A phenylalanine next to a proline in a helix is the landmark of this site on bacterial 5-formyltetrahydrofolate cyclo-ligase. The binder is a nanobody, numbered sequentially along its chain. All structures and binding effects here are computed, and none has been measured.

Target: MKNSVLKERVRSAVLERRREMAFEDVYRKSSLIQKRLIGSPFYAEAGVILLYSSFSNEVLTDELFETAIREGREAAYPRVLRGGGRHLAFFKVKSLKELAPGSYDIPEPAEREERAQAGSFDLVVVPGVAFDEKGGRLGYGKGYYDRALSGIECPIVALAYEFQVLKEDIPVEPHDVRVSAIVTEKRLIATG

Starting nanobody: EVQLVESGGGLVQTGGSLRLSCTASGSISSLSSPGWYRQVPGTQYELVAGISSKGREFYEDSVKGRFTISRDNAKNTLYLQMNSLKPEDTGMYYCAGIKRRSNQFSWGQGTQVTVSS

The predicted pose of the binder on its target:
């Protein structure tokens, strides 16, 4: 079985389980996950944080954003750039009201001349479909994060539900981004 | 670049205490998010306790009230005081942190803690 076929089967199975989560579980587990990250050394050391806008039962991030802003930290969000290159740009925001649905209904900041540089982040928080215990990350298959975060020099922390963490290794390519840690509703896992 | 050396592990009876030490070959402040992690057979590395640059302490729920993390910057040493030990605390304990200008952990070689019933 080709790795691409295996990845798609894993992706489909995990997404089906995530899609079936009740609203109450998404909310409850997301709150536990966000509080666990907020209470961690990774967050304590971070003045500038890259977040993501939650989509399709992904772990929610709004509580994390509001806490960071209240504490005087800075937060940025990605925007998909037009073109065939699968590029993300990053923009700092001070309010969730600055995020509006993009062409994929995922809230994005407006494009502006001043971008946040990937090298300026102290903590990068990423979503994914599935993760392995070595920090392998299976995304939606578009490569946006892998391209945008190549060479990042700060912690990359995934937010995930426990069922998204697989015992089996995910077949990742050498240039795929690996995460430094995974935070679930049950624990914080160092993947190193 | 930075080498971490753990010590202080051993065999102890339930209810006993151990103090783990981790000495860094360079400055321990060259690591962000320094902390103690543990691995039991068949599990991943899980954060047990961490300490921020400003001294804020973090503990996993199962050890709160029993373990205390501390840091001595003059000695380049991270400590974990482990009291009221339980058999569930058995595992290999590692000192670790993320290298400055990196997204990768720097790990020590580990020290075994075994709690007998």
């Amino acid at each position: 079985m080709k790795n691409s076929v295996l990845k798609e089967r894993v992706r489909s199975a995990v997404l089906e389980r995530r899609r079936e989560m009740a609203f109450e579980d998404v909310y409850r587990k997301s709150s536990l996950i966000q509080k666990r990250l907020i209470g961690s050394p990774f967050y304590a050391e971070a003045g500038v944080i890259l977040l993501y806008s939650s989509f399709s039962n992904e772990v929610l991030t709004d509580e994390l954003f509001e806490t960071a802003i209240r504490e005087g930290r800075e937060a940025a969000y990605p925007r998909v750039l037009r073109g065939g290159g699968r590029h993300l740009a990053f923009f700092k925001v001070k309010s969730l009201k600055e995020l509006a649905p993009g062409s994929y209904d995922i809230p994005e900041p407006a494009e502006r001349e001043e971008r946040a540089q990937a090298g300026s982040f102290d903590l990068v928080v990423v979503p994914g479909v599935a993760f392995d215990e070595k920090g392998g990350r299976l995304g939606y298959g578009k490569g946006y994060y892998d391209r945008a975060l190549s060479g990042i020099e700060c912690p990359i922390v995934a937010l995930a539900y426990e069922f998204q963490v697989l015992k089996e290794d995910i077949p990742v390519e050498p240039h795929d981004v690996r995460v430094s840690a995974i935070v679930t509703e049950k624990r914080l896992i160092a993947t190193g | 670049e930075v080498q971490l050396v753990e010590s202080g592990g051993g065999l102890v009876q339930t209810g006993g205490s151990l103090r783990l030490s981790c000495t860094a070959s360079g400055s321990i402040s060259s690591l962000s998010s320094p902390g103690w992690y543990r691995q039991v057979p068949g599990t991943q590395y899980e954060l047990v306790a961490g300490i921020s640059s400003k001294g804020r302490e973090f503990y996993e729920d199962s050890v709160k009230g029993r373990f205390t993390i501390s840091r001595d910057n003059a000695k380049n040493t991270l400590y974990l005081q482990m009291n009221s030990l339980k058999p569930e605390d058995t595992g290999m304990y590692y000192c670790a942190g993320i290298k400055r200008r990196s997204n990768q952990f720097s790990w020590g070689q580990g020290t075994q803690v075994t709690v007998s019933s």

The nanobody's CDRs surround that pair, the target's Pro41 and Phe42, while its framework lies along the target strand from Arg187 to Ala190. Replacements are always in the nanobody, and the residues they touch belong to the target.

## Mutant 1: positions 52, 101, 103

The replacements are serine 52 to asparagine, arginine 101 to lysine and asparagine 103 to isoleucine. Ser52 grazes Ala44 and Glu45, Arg101 packs against Glu153, and Asn103's backbone hydrogen-bonds to Ser180. Predicted affinity falls sharply. No reliable complex emerges, so the cause is unclear.

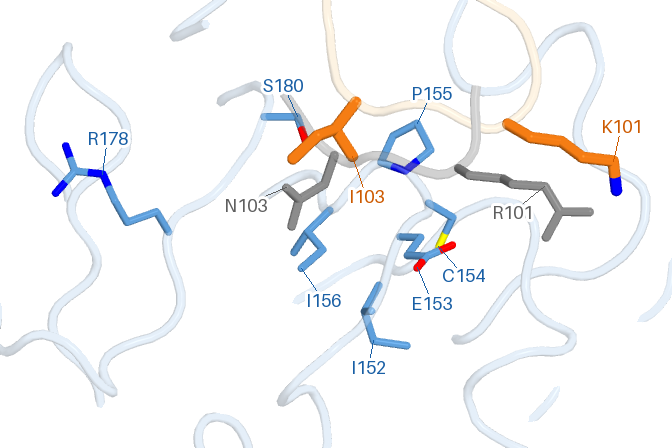
Asparagine 103 to isoleucine and arginine 101 to lysine near Glu153 and Ser180, with old side chains gray, new ones orange and target residues blue. The close-ups each come from a single predicted structure, whose polar contacts are dashed; only those that persist from model to model count as bonds in the text.

## Mutant 2: positions 50, 56, 103

Still on the starting design, we have glycine 50 to lysine, arginine 56 to lysine and asparagine 103 to histidine. Gly50 brushes Pro41, Arg56 skims Ile38, Gly39 and Ala44, and Asn103 bonds to Ser180. The calculation strongly disfavors this mutant and cannot place it with confidence. Lysine may be too large for the glycine's spot.

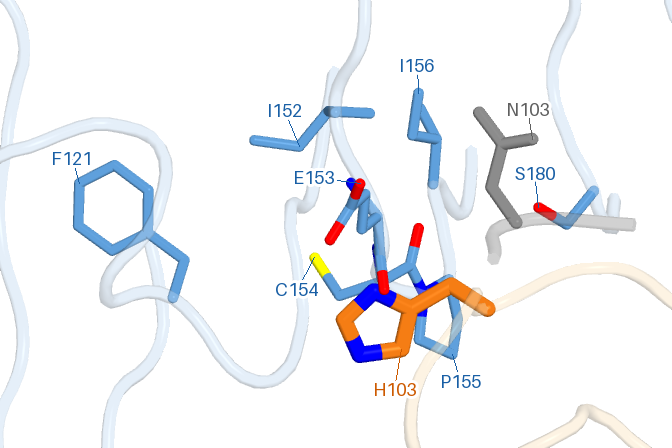
Asparagine 103 to histidine, laid onto the earlier pose near Pro155 and Ser180.

## Mutant 3: positions 33, 98

Serine 33 to leucine comes with isoleucine 98 to arginine. Both old residues touch Phe42, with Ser33 also on Pro41 and Ile98 on Pro155. The pair comes out far behind in the prediction, with no dependable binding mode. Arginine plausibly suits this nonpolar patch poorly.

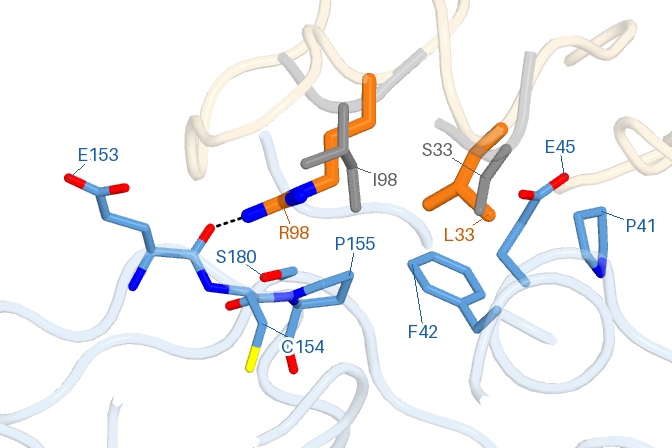
Isoleucine 98 to arginine and serine 33 to leucine near Pro41, Phe42 and Pro155.

## Mutant 4: positions 53, 58

Serine 53 to alanine and phenylalanine 58 to aspartate alter a hydrogen-bond partner of Glu45 and a ring lying across Gly39, Ser40 and Pro41. Together they are computed to be very unfavorable, and the pose is uncertain. Losing the hydroxyl or putting a charge against Pro41 could each be responsible.

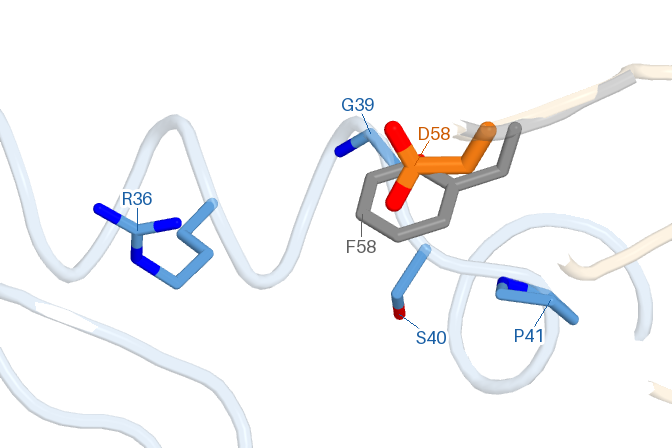
Phenylalanine 58 to aspartate, laid onto the earlier pose beside Gly39, Ser40 and Pro41.

## Mutant 5: positions 50, 58, 103

This one combines glycine 50 to isoleucine, phenylalanine 58 to threonine and asparagine 103 to tyrosine. Gly50 and Phe58 adjoin Pro41, and Asn103 bonds to Ser180. Predicted affinity falls. The nanobody sits differently, with Ile50 against Pro41 and Ala44, Thr58 just reaching Ala44, and Tyr103 on Pro155 and Ser180, bonded to Glu153's backbone. Added bulk may force the shift.

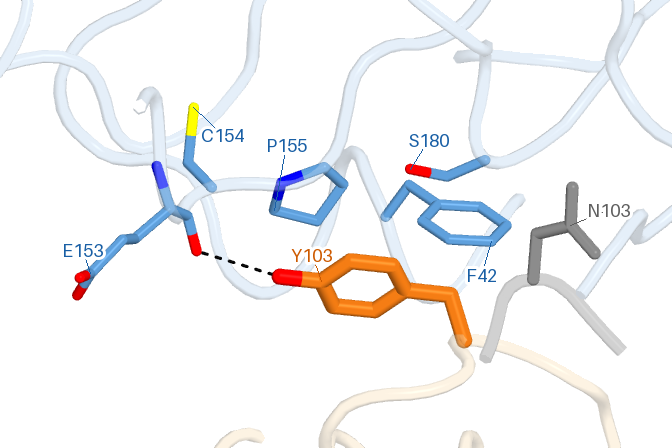
Asparagine 103 to tyrosine near Glu153, Pro155 and Ser180, with the old binder laid onto the new pose.

## Mutant 6: positions 53, 58, 101

Take serine 53 to threonine, phenylalanine 58 to tyrosine and arginine 101 to tyrosine, whose originals contact Glu45, the Gly39–Pro41 stretch and Glu153 respectively. The set is predicted to be harmful. Thr53 still bonds to Glu45 but loses the backbone bond, Tyr58 trades its packing for contact and a hydrogen bond with Arg36, and Tyr101 hardly meets Glu153. The new contacts apparently don't repay the losses.

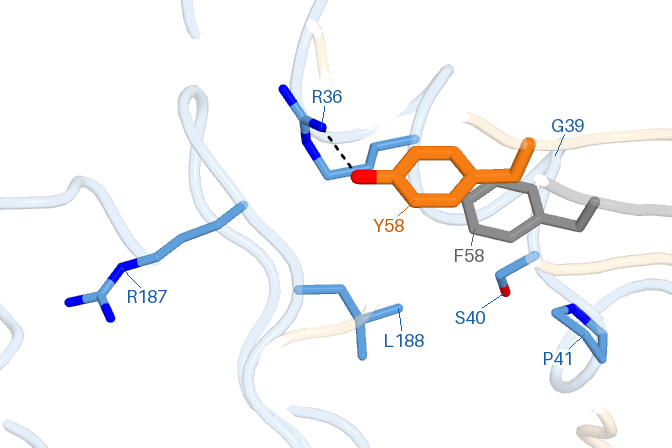
Phenylalanine 58 to tyrosine near Arg36 and Pro41.

## Mutant 7: positions 56, 58, 102

Here it is arginine 56 to lysine, phenylalanine 58 to valine and serine 102 to glycine. Arg56 skims the helix around Ala44, Phe58 covers Gly39 to Pro41, and Ser102 pairs backbones with Glu153. The calculation favors this mutant, which becomes the current lead. Lys56 and the unchanged Ser52 now rest on Ala44, Val58 keeps the ring's contacts, and the nanobody's Arg100 gains a salt bridge to Glu45, although Gly102 loses the backbone bond. Smaller side chains may let CDR2 settle closer.

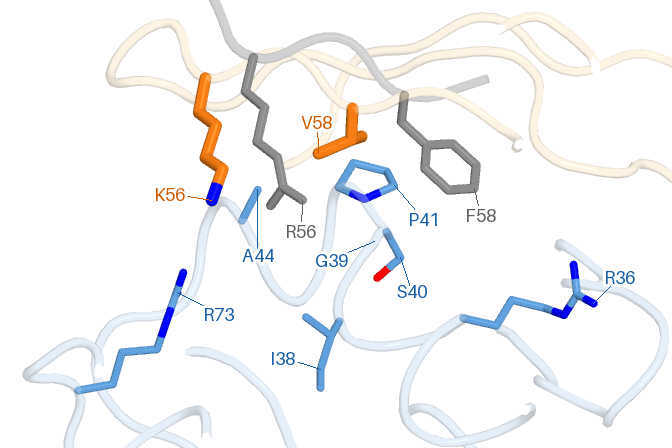
Phenylalanine 58 to valine and arginine 56 to lysine near Pro41 and Ala44.

## Mutant 8: positions 33, 104

Serine 33 to isoleucine joins glutamine 104 to arginine. In the current lead Ser33 touches Phe42, while Gln104 has no steady partner. Predicted affinity rises, and both are kept. Ile33 spans Pro41, Phe42 and Glu45, and Arg104 lies against Arg178, bonding to Thr191 and Val179's backbone. Either could outweigh the loss of the framework Tyr45's backbone bond to Ala190.

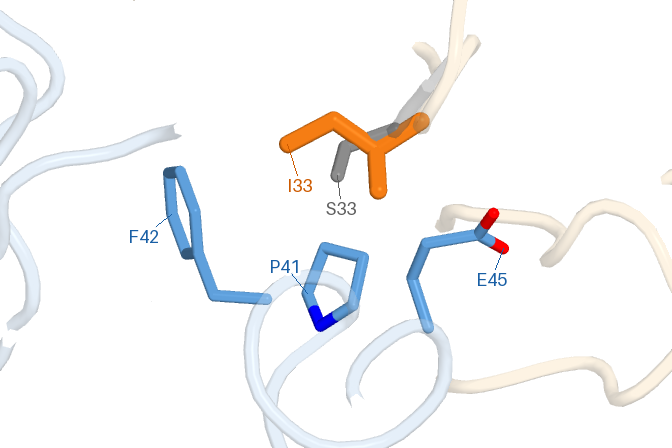
Serine 33 to isoleucine beside Pro41, Phe42 and Glu45.

## Mutant 9: positions 101, 105

The replacements are arginine 101 to glycine and phenylalanine 105 to tryptophan. Arg101 leans on Glu153, and Phe105 on Phe42 and Ala190. This mutant comes out ahead in the prediction and takes over as the current lead. Trp105 retains the packing, extends to Gly192 and hydrogen-bonds to Ser180's backbone, which its ring NH allows. That probably offsets Gly101's faint contact and the disappearance of Arg104's interactions.

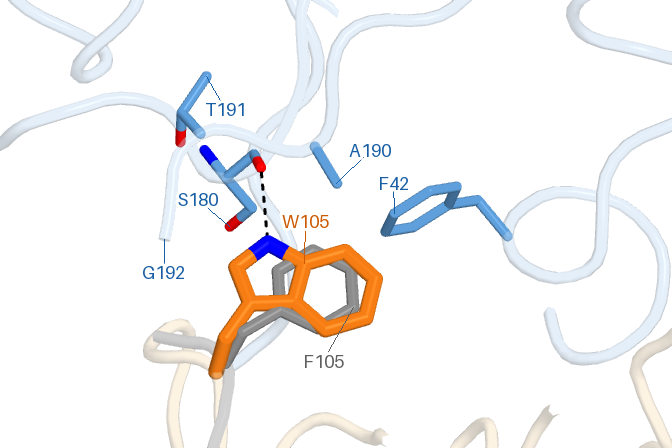
Phenylalanine 105 to tryptophan among Phe42, Ser180, Ala190 and Gly192.

## Mutant 10: positions 28, 32

Isoleucine 28 to phenylalanine and serine 32 to glycine both fall in CDR1. Ile28 has no steady contact, and Ser32 only brushes Glu45 and Pro155. The pair is computed to be unfavorable. Phe28 also stays clear of the target and Gly32 brushes just Glu45, so the contacts explain little.

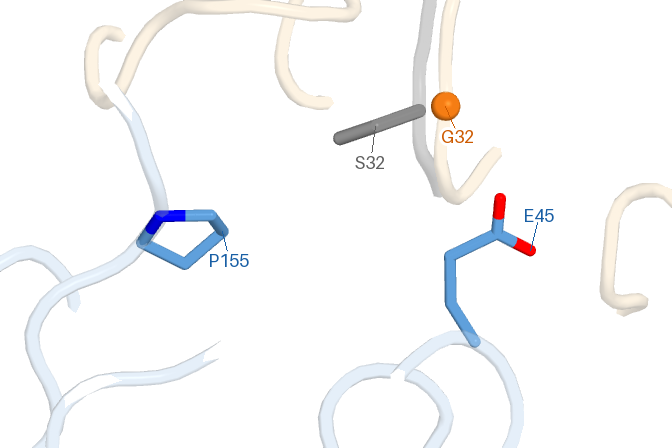
Serine 32 to glycine near Glu45 and Pro155.

## Mutant 11: positions 33, 53, 102

Now consider isoleucine 33 to methionine, serine 53 to proline and glycine 102 to proline. Ile33 covers Pro41, Phe42 and Glu45, Ser53 bonds to Glu45, and Gly102 has regained the backbone bond with Glu153. Predicted affinity drops steeply, leaving no trustworthy pose. Proline lacks a backbone NH and restricts loop shape, which could disrupt either bonding site.

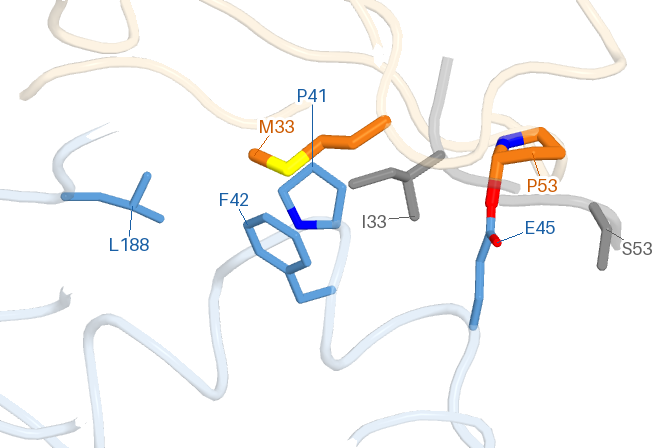
Isoleucine 33 to methionine and serine 53 to proline near Phe42 and Glu45.

## Mutant 12: positions 50, 98, 103

This mutant carries glycine 50 to alanine, isoleucine 98 to tyrosine and asparagine 103 to serine. Gly50 grazes Pro41, Ile98 contacts Phe42 and Pro155, and Asn103 bonds to Ser180 and Ile152's backbone. It is predicted to be very harmful. With no reliable structure, crowding at 50 or 98 is only a guess.

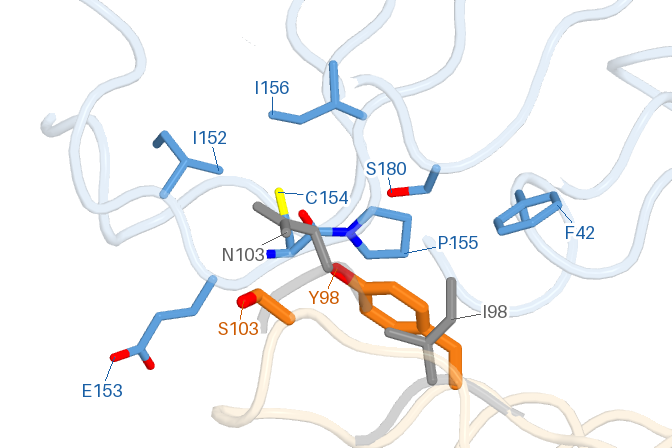
Isoleucine 98 to tyrosine and asparagine 103 to serine near Phe42, Pro155 and Ser180.

## Mutant 13: positions 52, 58, 102

Serine 52 to alanine and valine 58 to glycine come with glycine 102 to serine, a reversion. Ser52 rests on Ala44, Val58 on Ser40 and Pro41, and Gly102 pairs with Glu153. The calculation favors the combination, making it the current lead. Ala52 adds Glu45 to its packing, Gly58 barely reaches the helix, and Ser102 keeps the backbone bond.

Elsewhere in the nanobody, Asn103 loses its hydrogen bonds, Tyr45 pairs with Ala190 again, and Gln44 bonds to the backbones of Glu133 and Ala190 instead of Glu133's side chain. Trimming CDR2 may let the framework seat better.

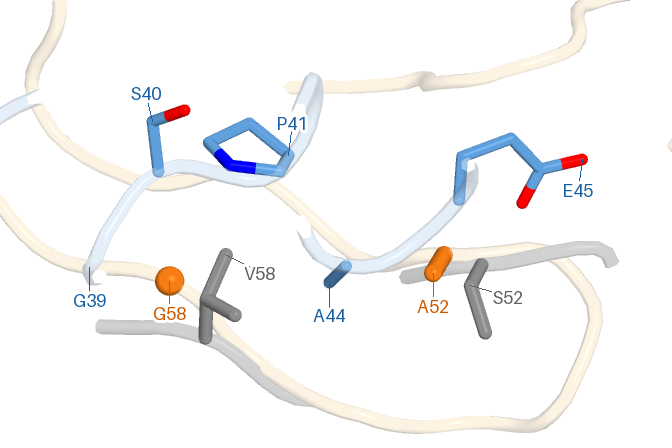
Valine 58 to glycine and serine 52 to alanine near Pro41, Ala44 and Glu45.

## Mutant 14: positions 58, 98, 103

The changes are glycine 58 to leucine, isoleucine 98 to asparagine and asparagine 103 to glutamine. Gly58 skims Gly39 to Pro41, Ile98 sits on Phe42 and Pro155, and Asn103 lightly touches Ile152 to Ile156 and Ser180. The mutant lands far behind in the prediction and cannot be placed confidently. Losing Ile98's hydrophobic packing is one plausible cause.

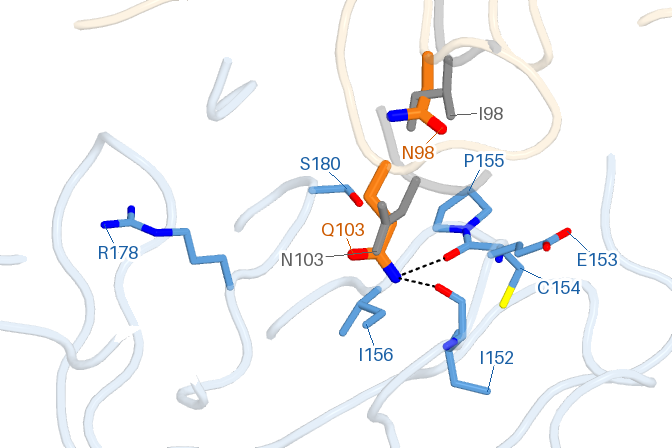
Asparagine 103 to glutamine and isoleucine 98 to asparagine near Pro155 and Ser180.

## Mutant 15: positions 58, 101

Glycine 58 to aspartate and glycine 101 to threonine add side chains where contact is faint, at Gly39 to Pro41 and at Glu153. They are strongly disfavored by the calculation, with no convincing complex. Aspartate 58 also appears in mutant 4, hinting that this surface dislikes a carboxylate, though it is never tested alone.

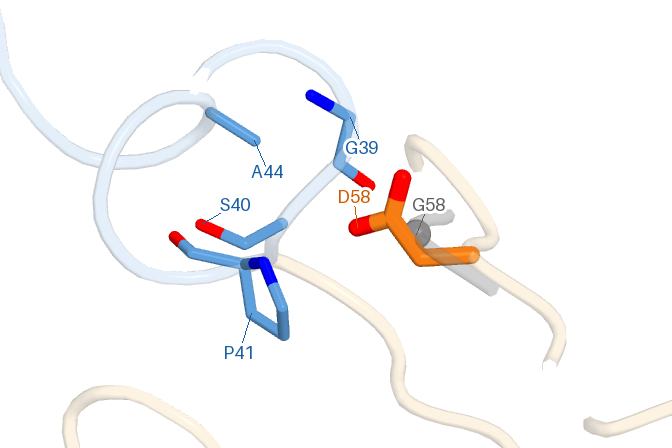
Glycine 58 to aspartate beside Gly39, Ser40 and Pro41.

## Mutant 16: positions 51, 100, 102

Isoleucine 51 to valine accompanies arginine 100 to tryptophan and serine 102 to asparagine. Ile51 grazes Pro41, Arg100 forms the salt bridge with Glu45, and Ser102 pairs with Glu153. Predicted affinity falls. Val51 still grazes Pro41, Trp100 merely packs against Glu45, and Asn102 loses the backbone bond. The nanobody's Asn103 gains bonds to Ser180 and Cys154's backbone, apparently too little compensation.

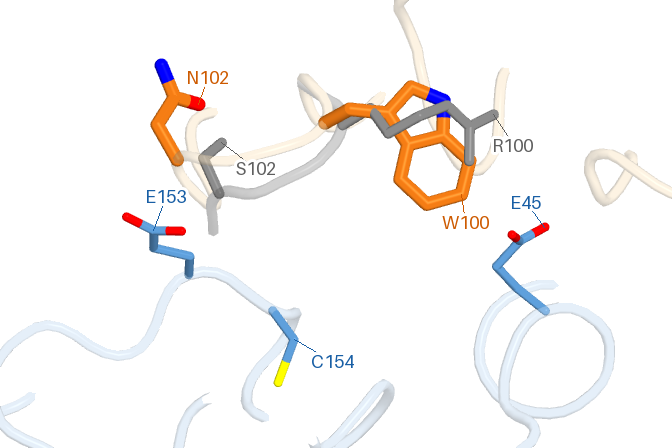
Serine 102 to asparagine and arginine 100 to tryptophan near Glu153 and Glu45.

## What the target wants

The best design is mutant 13, which builds on mutants 7, 8 and 9 and is predicted to bind far better than the start.

Final nanobody: EVQLVESGGGLVQTGGSLRLSCTASGSISSLSIPGWYRQVPGTQYELVAGIASKGKEGYEDSVKGRFTISRDNAKNTLYLQMNSLKPEDTGMYYCAGIKRGSNRWSWGQGTQVTVSS

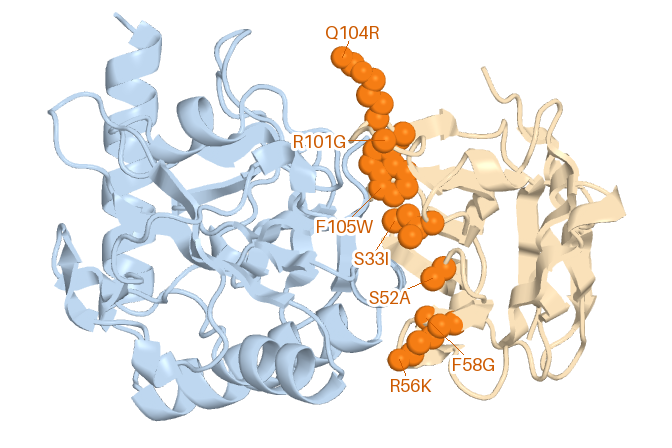
The final complex, with the target pale blue, the binder pale orange and side chains that differ from the start as orange spheres.

Every mutant combines replacements, so individual preferences are inferences. The predictions favor hydrophobic cover for the target's Pro41, Phe42 and Pro155, supplied by Ile33, Ile98 and Trp105, whose ring also reaches Ala190 and bonds to Ser180. The target's Glu45 suits a small hydrogen-bond donor at 53 and a positive charge at 100. Ala52 and Lys56 cover Ala44, and position 102 offers its backbone to Glu153.

The framework, never varied, carries the rest. Its Tyr45 and Leu47 pair backbones with Ala190 and Leu188, Glu46 and Glu60 form salt bridges with Arg187 and Arg36, Gln44 bonds to Glu133 and Ala190, and Tyr37 and Trp107 pack against Ala190.

The predictions lean toward small, uncharged residues at nanobody position 58 and glycine at 50. They argue against aspartate at 58, proline at 53 or 102, and replacing Ser53, Ile98 or Asn103, although Asn103's faint final contacts don't explain that last preference.